Side-chain chemistry of an antibody Fv against twinfilin

How can a binder grip a surface where charged side chains, which are costly to strip of water, lie among nonpolar ones? That is the problem posed by this site on the ADF-H domain of twinfilin, an actin-binding protein from Drosophila melanogaster.

Target sequence: EQLAKVFGKAKNGKFRVIKVSIENEQLSCGATAETKKDWERDYDKLIGPLLEKDVPCYILYRLDAKIPLGYSWLLISWTPDTASIRQKMVYASTKATLKTEFGSAYITEELHATTLDECTLEGYR

Starting Fv: VH: QVQLVQSGAEVKKPGSSVKVSCKASGYTFTYVTIHWVRQAPGQGLEWMGEIITYNGKADYNQRFKGRVTITADESTSTAYMELSSLRSEDTAVYYCARFNPLNLEELFIWGQGTLVTVSS VL: DIVMTQTPLSLSVTPGQPASISCRSSQSLVNSDGNTLLHWYLQKPGQSPQLLIYEVSNRFSGVPDRFSGSGSGTDFTLKISRVEAEDVGVYYCMQDLSDEPTFGQGTKLEIK

Predicted complex (target, then binder):
Amino acid sequence: EQLAKVFGKAKNGKFRVIKVSIENEQLSCGATAETKKDWERDYDKLIGPLLEKDVPCYILYRLDAKIPLGYSWLLISWTPDTASIRQKMVYASTKATLKTEFGSAYITEELHATTLDECTLEGYR
Amino acid sequence: QVQLVQSGAEVKKPGSSVKVSCKASGYTFTYVTIHWVRQAPGQGLEWMGEIITYNGKADYNQRFKGRVTITADESTSTAYMELSSLRSEDTAVYYCARFNPLNLEELFIWGQGTLVTVSS
Amino acid sequence: DIVMTQTPLSLSVTPGQPASISCRSSQSLVNSDGNTLLHWYLQKPGQSPQLLIYEVSNRFSGVPDRFSGSGSGTDFTLKISRVEAEDVGVYYCMQDLSDEPTFGQGTKLEIK
Repeated sequence: EQLAKVFGKAKNGKFRVIKVSIENEQLSCGATAETKKDWERDYDKLIGPLLEKDVPCYILYRLDAKIPLGYSWLLISWTPDTASIRQKMVYASTKATLKTEFGSAYITEELHATTLDECTLEGYR
Repeated sequence: QVQLVQSGAEVKKPGSSVKVSCKASGYTFTYVTIHWVRQAPGQGLEWMGEIITYNGKADYNQRFKGRVTITADESTSTAYMELSSLRSEDTAVYYCARFNPLNLEELFIWGQGTLVTVSS
Repeated sequence: DIVMTQTPLSLSVTPGQPASISCRSSQSLVNSDGNTLLHWYLQKPGQSPQLLIYEVSNRFSGVPDRFSGSGSGTDFTLKISRVEAEDVGVYYCMQDLSDEPTFGQGTKLEIK
């Protein structure tokens, strides 16, 4: 499956970020970007530009800290207040499936954000 | 269709300042990085700086530090580059550009360029 | 600053013939994950620059397959297998590994 292929490539250190959305009631990989600099310097150039004002998404973001399985990852659940109630519910209920599909052991940090300030590097910290 | 439209050509005297605008039309301005690149007549491209529009964080080429200021106004979907203490060697076409968030390393969409001529 | 040096600075080619442009960086452009942050742009006469190749060898959408990029570390090459009239312009390599992106001097391609 296309999703499993992207997740496999990401865990092997190729990608910095994966944007995941729900399309036709299924998880779909959208935008990806490969690493450029370290995770802190890549962060503000990638996270904000991948967010849409009224549209929820998930962001899987590689932190450069090593774990036994490879690298640790941050899961951002972007659920803006302006999104429809249906989309908010769908994304809230689907997060556990995403974690299982990616591999829960890789996700060492989580962020639930409804505002852009929460998604900046400063806001994450 | 996303476009970057820049302000018109300017003629300036040495020692003055210029402020070039770059207005985004089409999709959103809020969540982008806008770069500024200049090109002197018959010369190559020179990166001047960038701004992340949603937090206002700007970074500059050290060569221009102290003379260049890059800002953005989300309400008008416009980025600005102001270059002060102009000299004749600042005569150039000034471009704004944004990258596609799907590819961090590329400048995908460029404005049409703004000629700034510095002469006495 | 990472200095980017292109050769030749000017190139005159008979239509249908190949062209090759070299770019050398003063430092390796490979990041810690093995990604190489070297890109090629074309500026056609009277136009803004446009992306051709990103990360050494990946053609940008809509770029014909007669354009190819190769290289590693500090030495890179852009090749055009068969030059066409629409390929006229100035070609730039660019790195964005460092905090201050830099461009090569440009290579002007003309038709004989």

All structures and outcomes here are computed predictions, and none has been checked by experiment. Binder residues are marked VH or VL, and numbering runs sequentially along each chain. Each candidate is made from the reference, the best design so far, and compared with it. The starting Fv is the first reference.

1. Problem: The claim is that VH E50W in CDR-H2 plus VL N35Y in CDR-L1 makes a better binder. Agree or disagree? Solution: Disagree; predicted binding is far worse, and the reference stays. VH E50 forms a salt bridge with target K45, while VL N35 hydrogen-bonds to the side chain and backbone of target T35. The candidate cannot be placed reliably on the target, so its contacts are unknown. Bulky aromatics may disrupt these polar pairings, but neither substitution can be blamed alone.

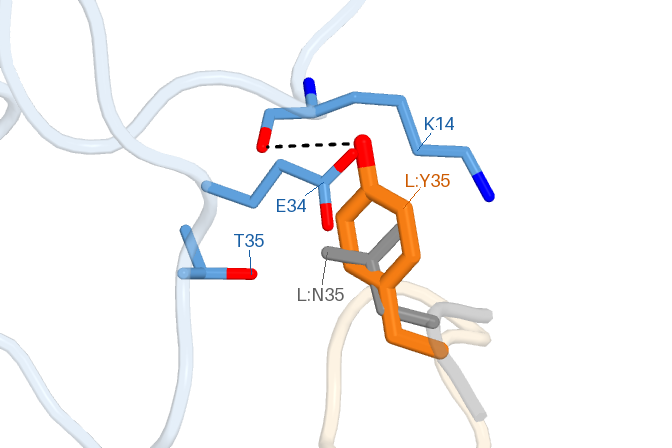
VL N35Y is shown with target K14, E34 and T35, with the old side chain gray, the new one orange and target residues blue. Only one of the repeated predictions is pictured each time, with dashes for its possible hydrogen bonds; the description keeps to bonds found in a majority of the models.

2. Problem: Does VL D99S in CDR-L3 leave binding unchanged? Solution: Yes, predicted binding is about the same, so the reference stays. The aspartate forms salt bridges with target K37 and R41, which serine hardly reaches. These bridges may be worth little, or new hydrogen bonds from VH Y54 to target L116 and D117 may offset their loss.

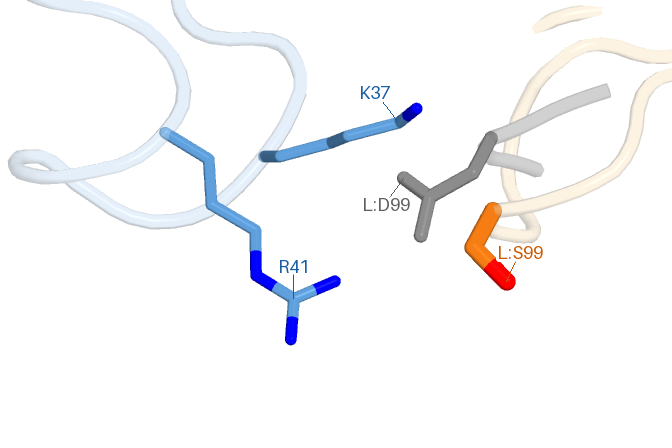
VL D99S is shown with target K37 and R41.

3. Problem: Would VH T30E in CDR-H1 tighten or loosen the grip on the target? Solution: Likely neither, by prediction, and the substitution is not kept. Threonine only grazes target K53 and L116, and glutamate grazes K53 without forming a salt bridge. Although the pose shifts, this position seems too peripheral for the charge to matter.

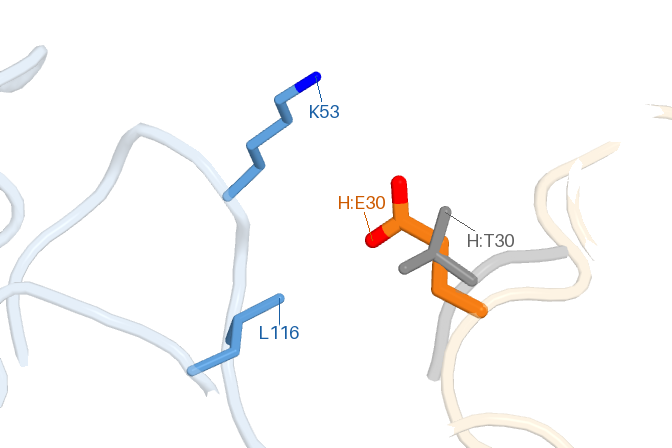
VH T30E is shown with target K53 and L116.

4. Problem: VH V32G in CDR-H1 improves on the reference: agree or disagree? Solution: Disagree; it is predicted to bind worse and is dropped. Both residues merely brush target P49, so direct contact does not explain the loss. The pose shifts, separating VH Y31 from target L116 and VH Y54 from target T120, though other contacts form. Glycine may loosen a loop that valine supports.

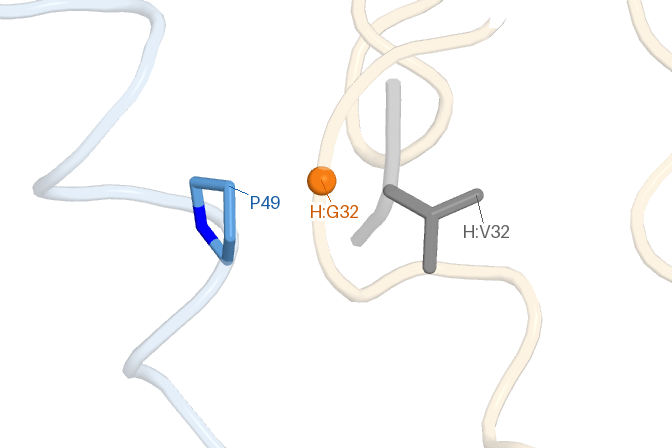
VH V32G is shown with target P49.

5. Problem: Is binding unchanged by VH E105K in CDR-H3? Solution: Yes, roughly unchanged in the model, and the reference stands. Glutamate skims target T35 and K36, while lysine finds no lasting partner. In the shifted pose, VH Y31 trades target L116 for D44 and T120. The charge reversal is probably tolerated because neither side chain is closely engaged.

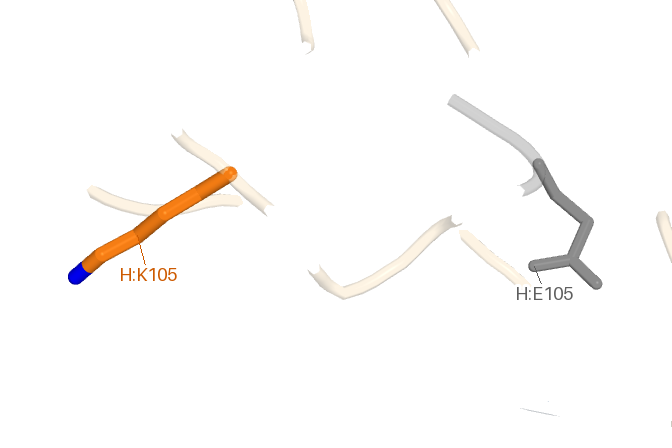
VH E105K is shown with the old binder laid onto the new pose and no target residue near enough to draw.

6. Problem: Would VH Y31I in CDR-H1 with VL E55Y in CDR-L2 tighten or loosen the grip? Solution: Probably neither, the model suggests, and the pair is not kept. VH Y31 lies against target G48, L51, E52, K53 and L116, of which isoleucine retains only G48. VL Y55 removes a like-charge pairing with target E34, rests against that residue and hydrogen-bonds to the backbone of target T35. The pose shifts, and losses and gains may cancel.

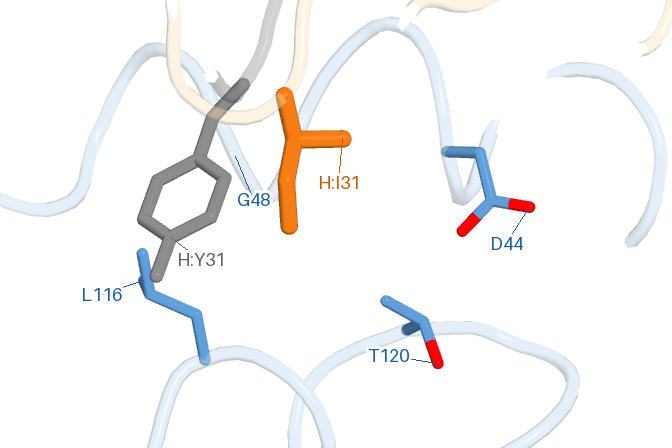
VH Y31I is shown with target D44, G48, L116 and T120, with the old binder laid onto the new pose.

7. Problem: The claim is that VH Y54F in CDR-H2 makes a better binder. Agree or disagree? Solution: Agree; predicted binding is far better, and this candidate becomes the reference. Tyrosine hydrogen-bonds to the backbone of target D44 and touches target G48 and T120. Phenylalanine gives up that bond but nestles among target D44, I47, G48, L51, C119 and T120. Burying a hydroxyl is costly, so removing it probably lets the ring settle into this largely nonpolar patch.

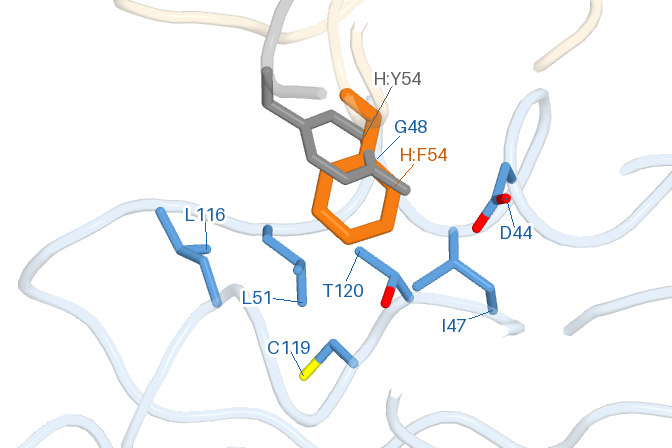
VH Y54F is shown with target D44, I47, G48, L51, L116, C119 and T120.

8. Problem: Does VH F99Q in CDR-H3 leave binding unchanged? Solution: No, predicted binding rises slightly, and the substitution joins the reference. Phenylalanine has no stable target contact, and glutamine only just reaches target K45. The benefit may be indirect: salt bridges form from VL E55 to target K36 and from VL D99 to target R41, while VL D96 loses its bridge to target K36.

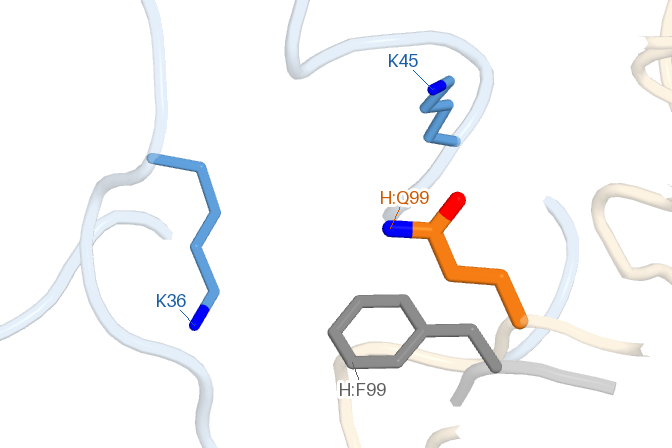
VH F99Q is shown with target K36 and K45.

9. Problem: Would VH F54Y in CDR-H2 with VH L102V in CDR-H3 tighten or loosen the grip? Solution: The modelled grip loosens greatly, so the reference stays. Tyrosine hydrogen-bonds to the backbone of target L116 but loses the ring's contacts with target D44, I47, L51 and C119. Valine keeps target L50 and exchanges P49 for A31. Candidate 7 points to the hydroxyl as the likely cause, although valine may contribute.

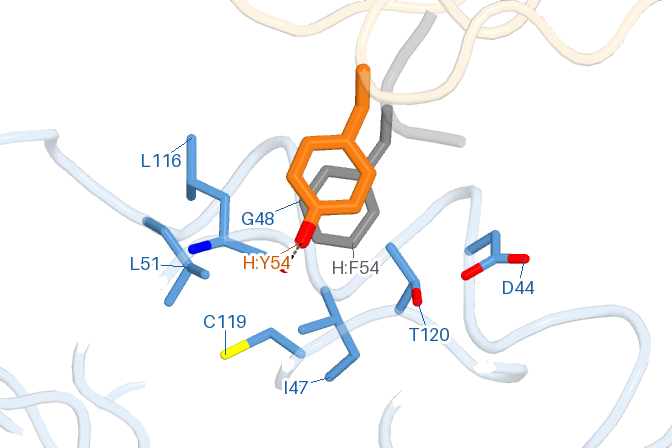
VH F54Y is shown with target D44, I47, G48, L51, L116, C119 and T120.

10. Problem: VH N55R in CDR-H2 improves on the reference: agree or disagree? Solution: Disagree; it is expected to bind far worse and is dropped. Asparagine touches and hydrogen-bonds to target D44, whereas arginine forms a salt bridge with target D117. The pose shifts, and neighbouring VH F54 loses target D44 and I47. The new bridge apparently cannot repay the disturbed packing.

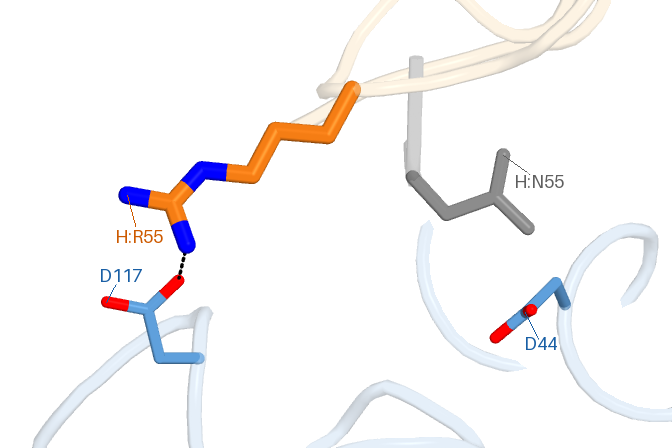
VH N55R is shown with target D44 and D117.

11. Problem: Is binding unchanged by VH I52T in CDR-H2? Solution: Yes, computed binding is about equal, and the reference stands. Both side chains rest on target D44 and K45, and threonine adds a hydrogen bond to the latter. That bond may only offset the cost of desolvating a hydroxyl, or the lost contact between VH F54 and target I47.

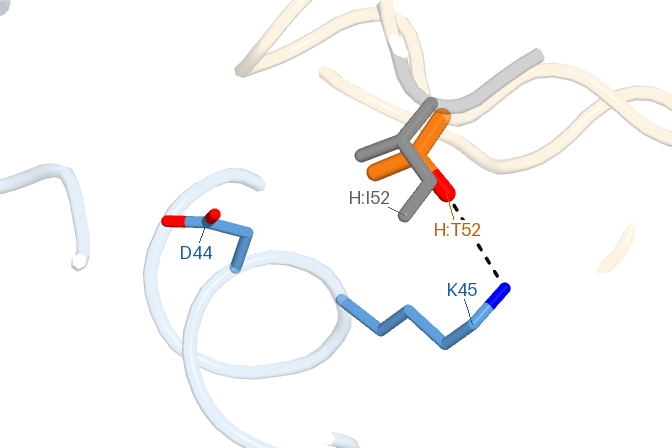
VH I52T is shown with target D44 and K45.

12. Problem: Would VL D99E in CDR-L3 tighten or loosen the grip? Solution: Likely neither, by prediction, so aspartate stays. It forms salt bridges with target K37 and R41, while the longer glutamate pairs with and leans on R41 alone. Together with candidate 2, this suggests a tolerant position.

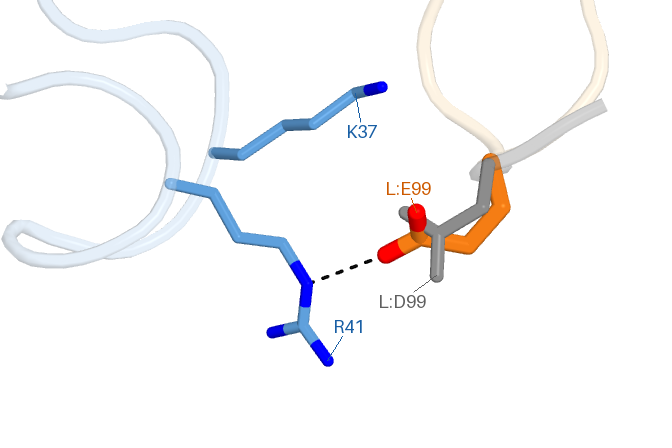
VL D99E is shown with target K37 and R41.

13. Problem: The claim is that VH I52V plus VH N55S, both in CDR-H2, makes a better binder. Agree or disagree? Solution: Agree; predicted binding improves, and both enter the reference. Valine preserves contact with target D44 and K45, and serine still touches D44 without asparagine's hydrogen bond. Elsewhere, VL N35 gains hydrogen bonds to target K14 and E34. Smaller residues around VH F54 may ease the fit, but their separate effects are unknown.

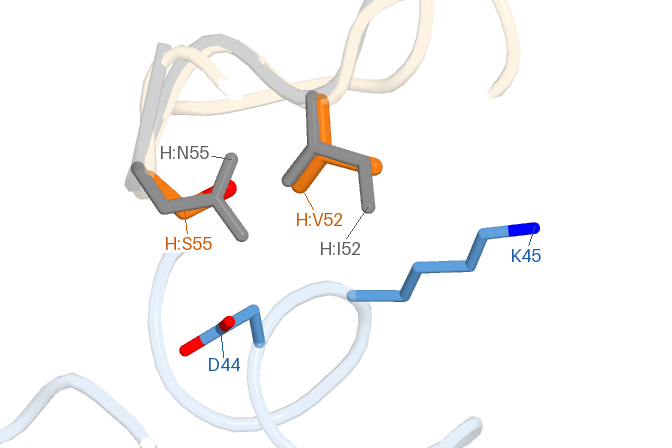
VH I52V and VH N55S are shown with target D44 and K45.

14. Problem: Does VH F54N in CDR-H2 leave binding unchanged? Solution: No, predicted binding falls steeply, and phenylalanine stays. Its ring contacts target D44, I47, G48, L51, L116, C119 and T120, whereas asparagine scarcely meets target D44, G48 and P49. A short polar amide presumably cannot cover this nonpolar surface.

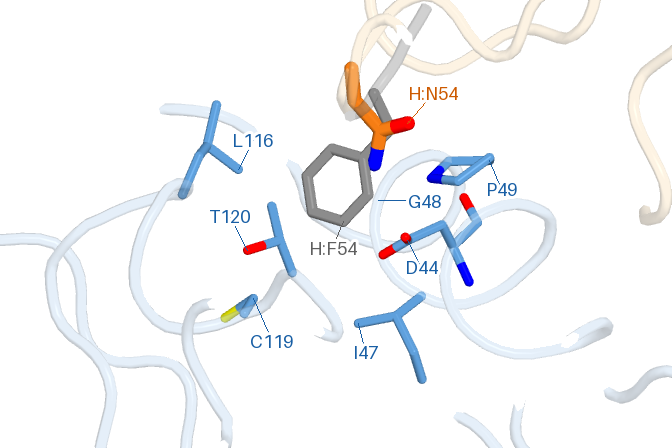
VH F54N is shown with target D44, I47, G48, P49, L116, C119 and T120.

15. Problem: Would VL N35K in CDR-L1 tighten or loosen the grip? Solution: Loosen it, the model predicts, so the reference stays. Asparagine hydrogen-bonds to target K14, E34 and T35. Lysine lies against target E34 and T35 and forms a salt bridge with E34, but those hydrogen bonds disappear, as do the ones from VL N31 to target T35. An amide both donates and accepts hydrogen bonds, which probably suits this network better than a positive charge.

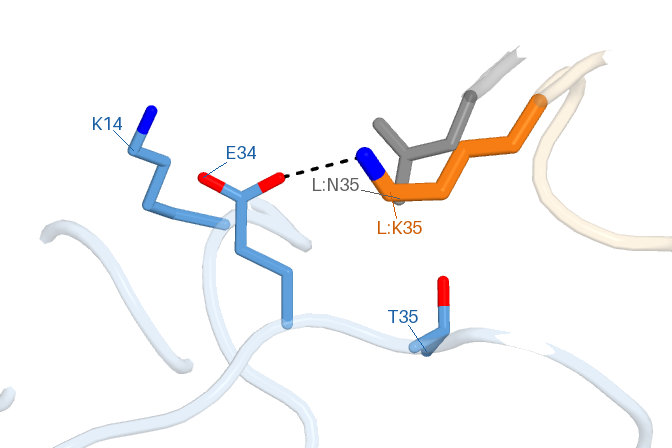
VL N35K is shown with target K14, E34 and T35.

The best design overall is candidate 13, which carries VH I52V, Y54F, N55S and F99Q with VL unchanged. It is predicted to bind far better than the start, and its interface is modelled with confidence.

Final Fv: VH: QVQLVQSGAEVKKPGSSVKVSCKASGYTFTYVTIHWVRQAPGQGLEWMGEIVTFSGKADYNQRFKGRVTITADESTSTAYMELSSLRSEDTAVYYCARQNPLNLEELFIWGQGTLVTVSS VL: DIVMTQTPLSLSVTPGQPASISCRSSQSLVNSDGNTLLHWYLQKPGQSPQLLIYEVSNRFSGVPDRFSGSGSGTDFTLKISRVEAEDVGVYYCMQDLSDEPTFGQGTKLEIK

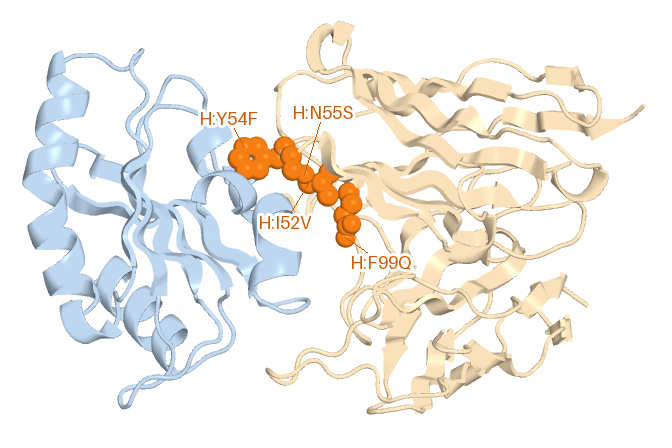
The whole final complex shows the target in pale blue and the binder in pale orange, with side chains that differ from the start as orange spheres.

Above all, the predictions favor phenylalanine at VH 54, set against the helical patch around target I47, G48, L51, L116 and C119. They favor compact neighbours, valine at VH 52 and serine at VH 55 taken together, and slightly prefer glutamine to phenylalanine at VH 99. VH Y31, P101 and L102 extend the packing across target L46, P49 and L50.

On the polar side, the favored design keeps VH E50 paired with target K45, and VL N31, D33 and N35 hydrogen-bonded around target T35, although among these only VL N35 is varied alone. VH 30, VH 105 and VL 99 tolerate the substitutions tried. The predictions argue against tyrosine or asparagine at VH 54, glycine at VH 32, arginine at VH 55, lysine at VL 35, and bulky aromatics at VH 50 and VL 35 together. At this site they favor close nonpolar packing and an intact hydrogen-bond network over a new salt bridge that disturbs either.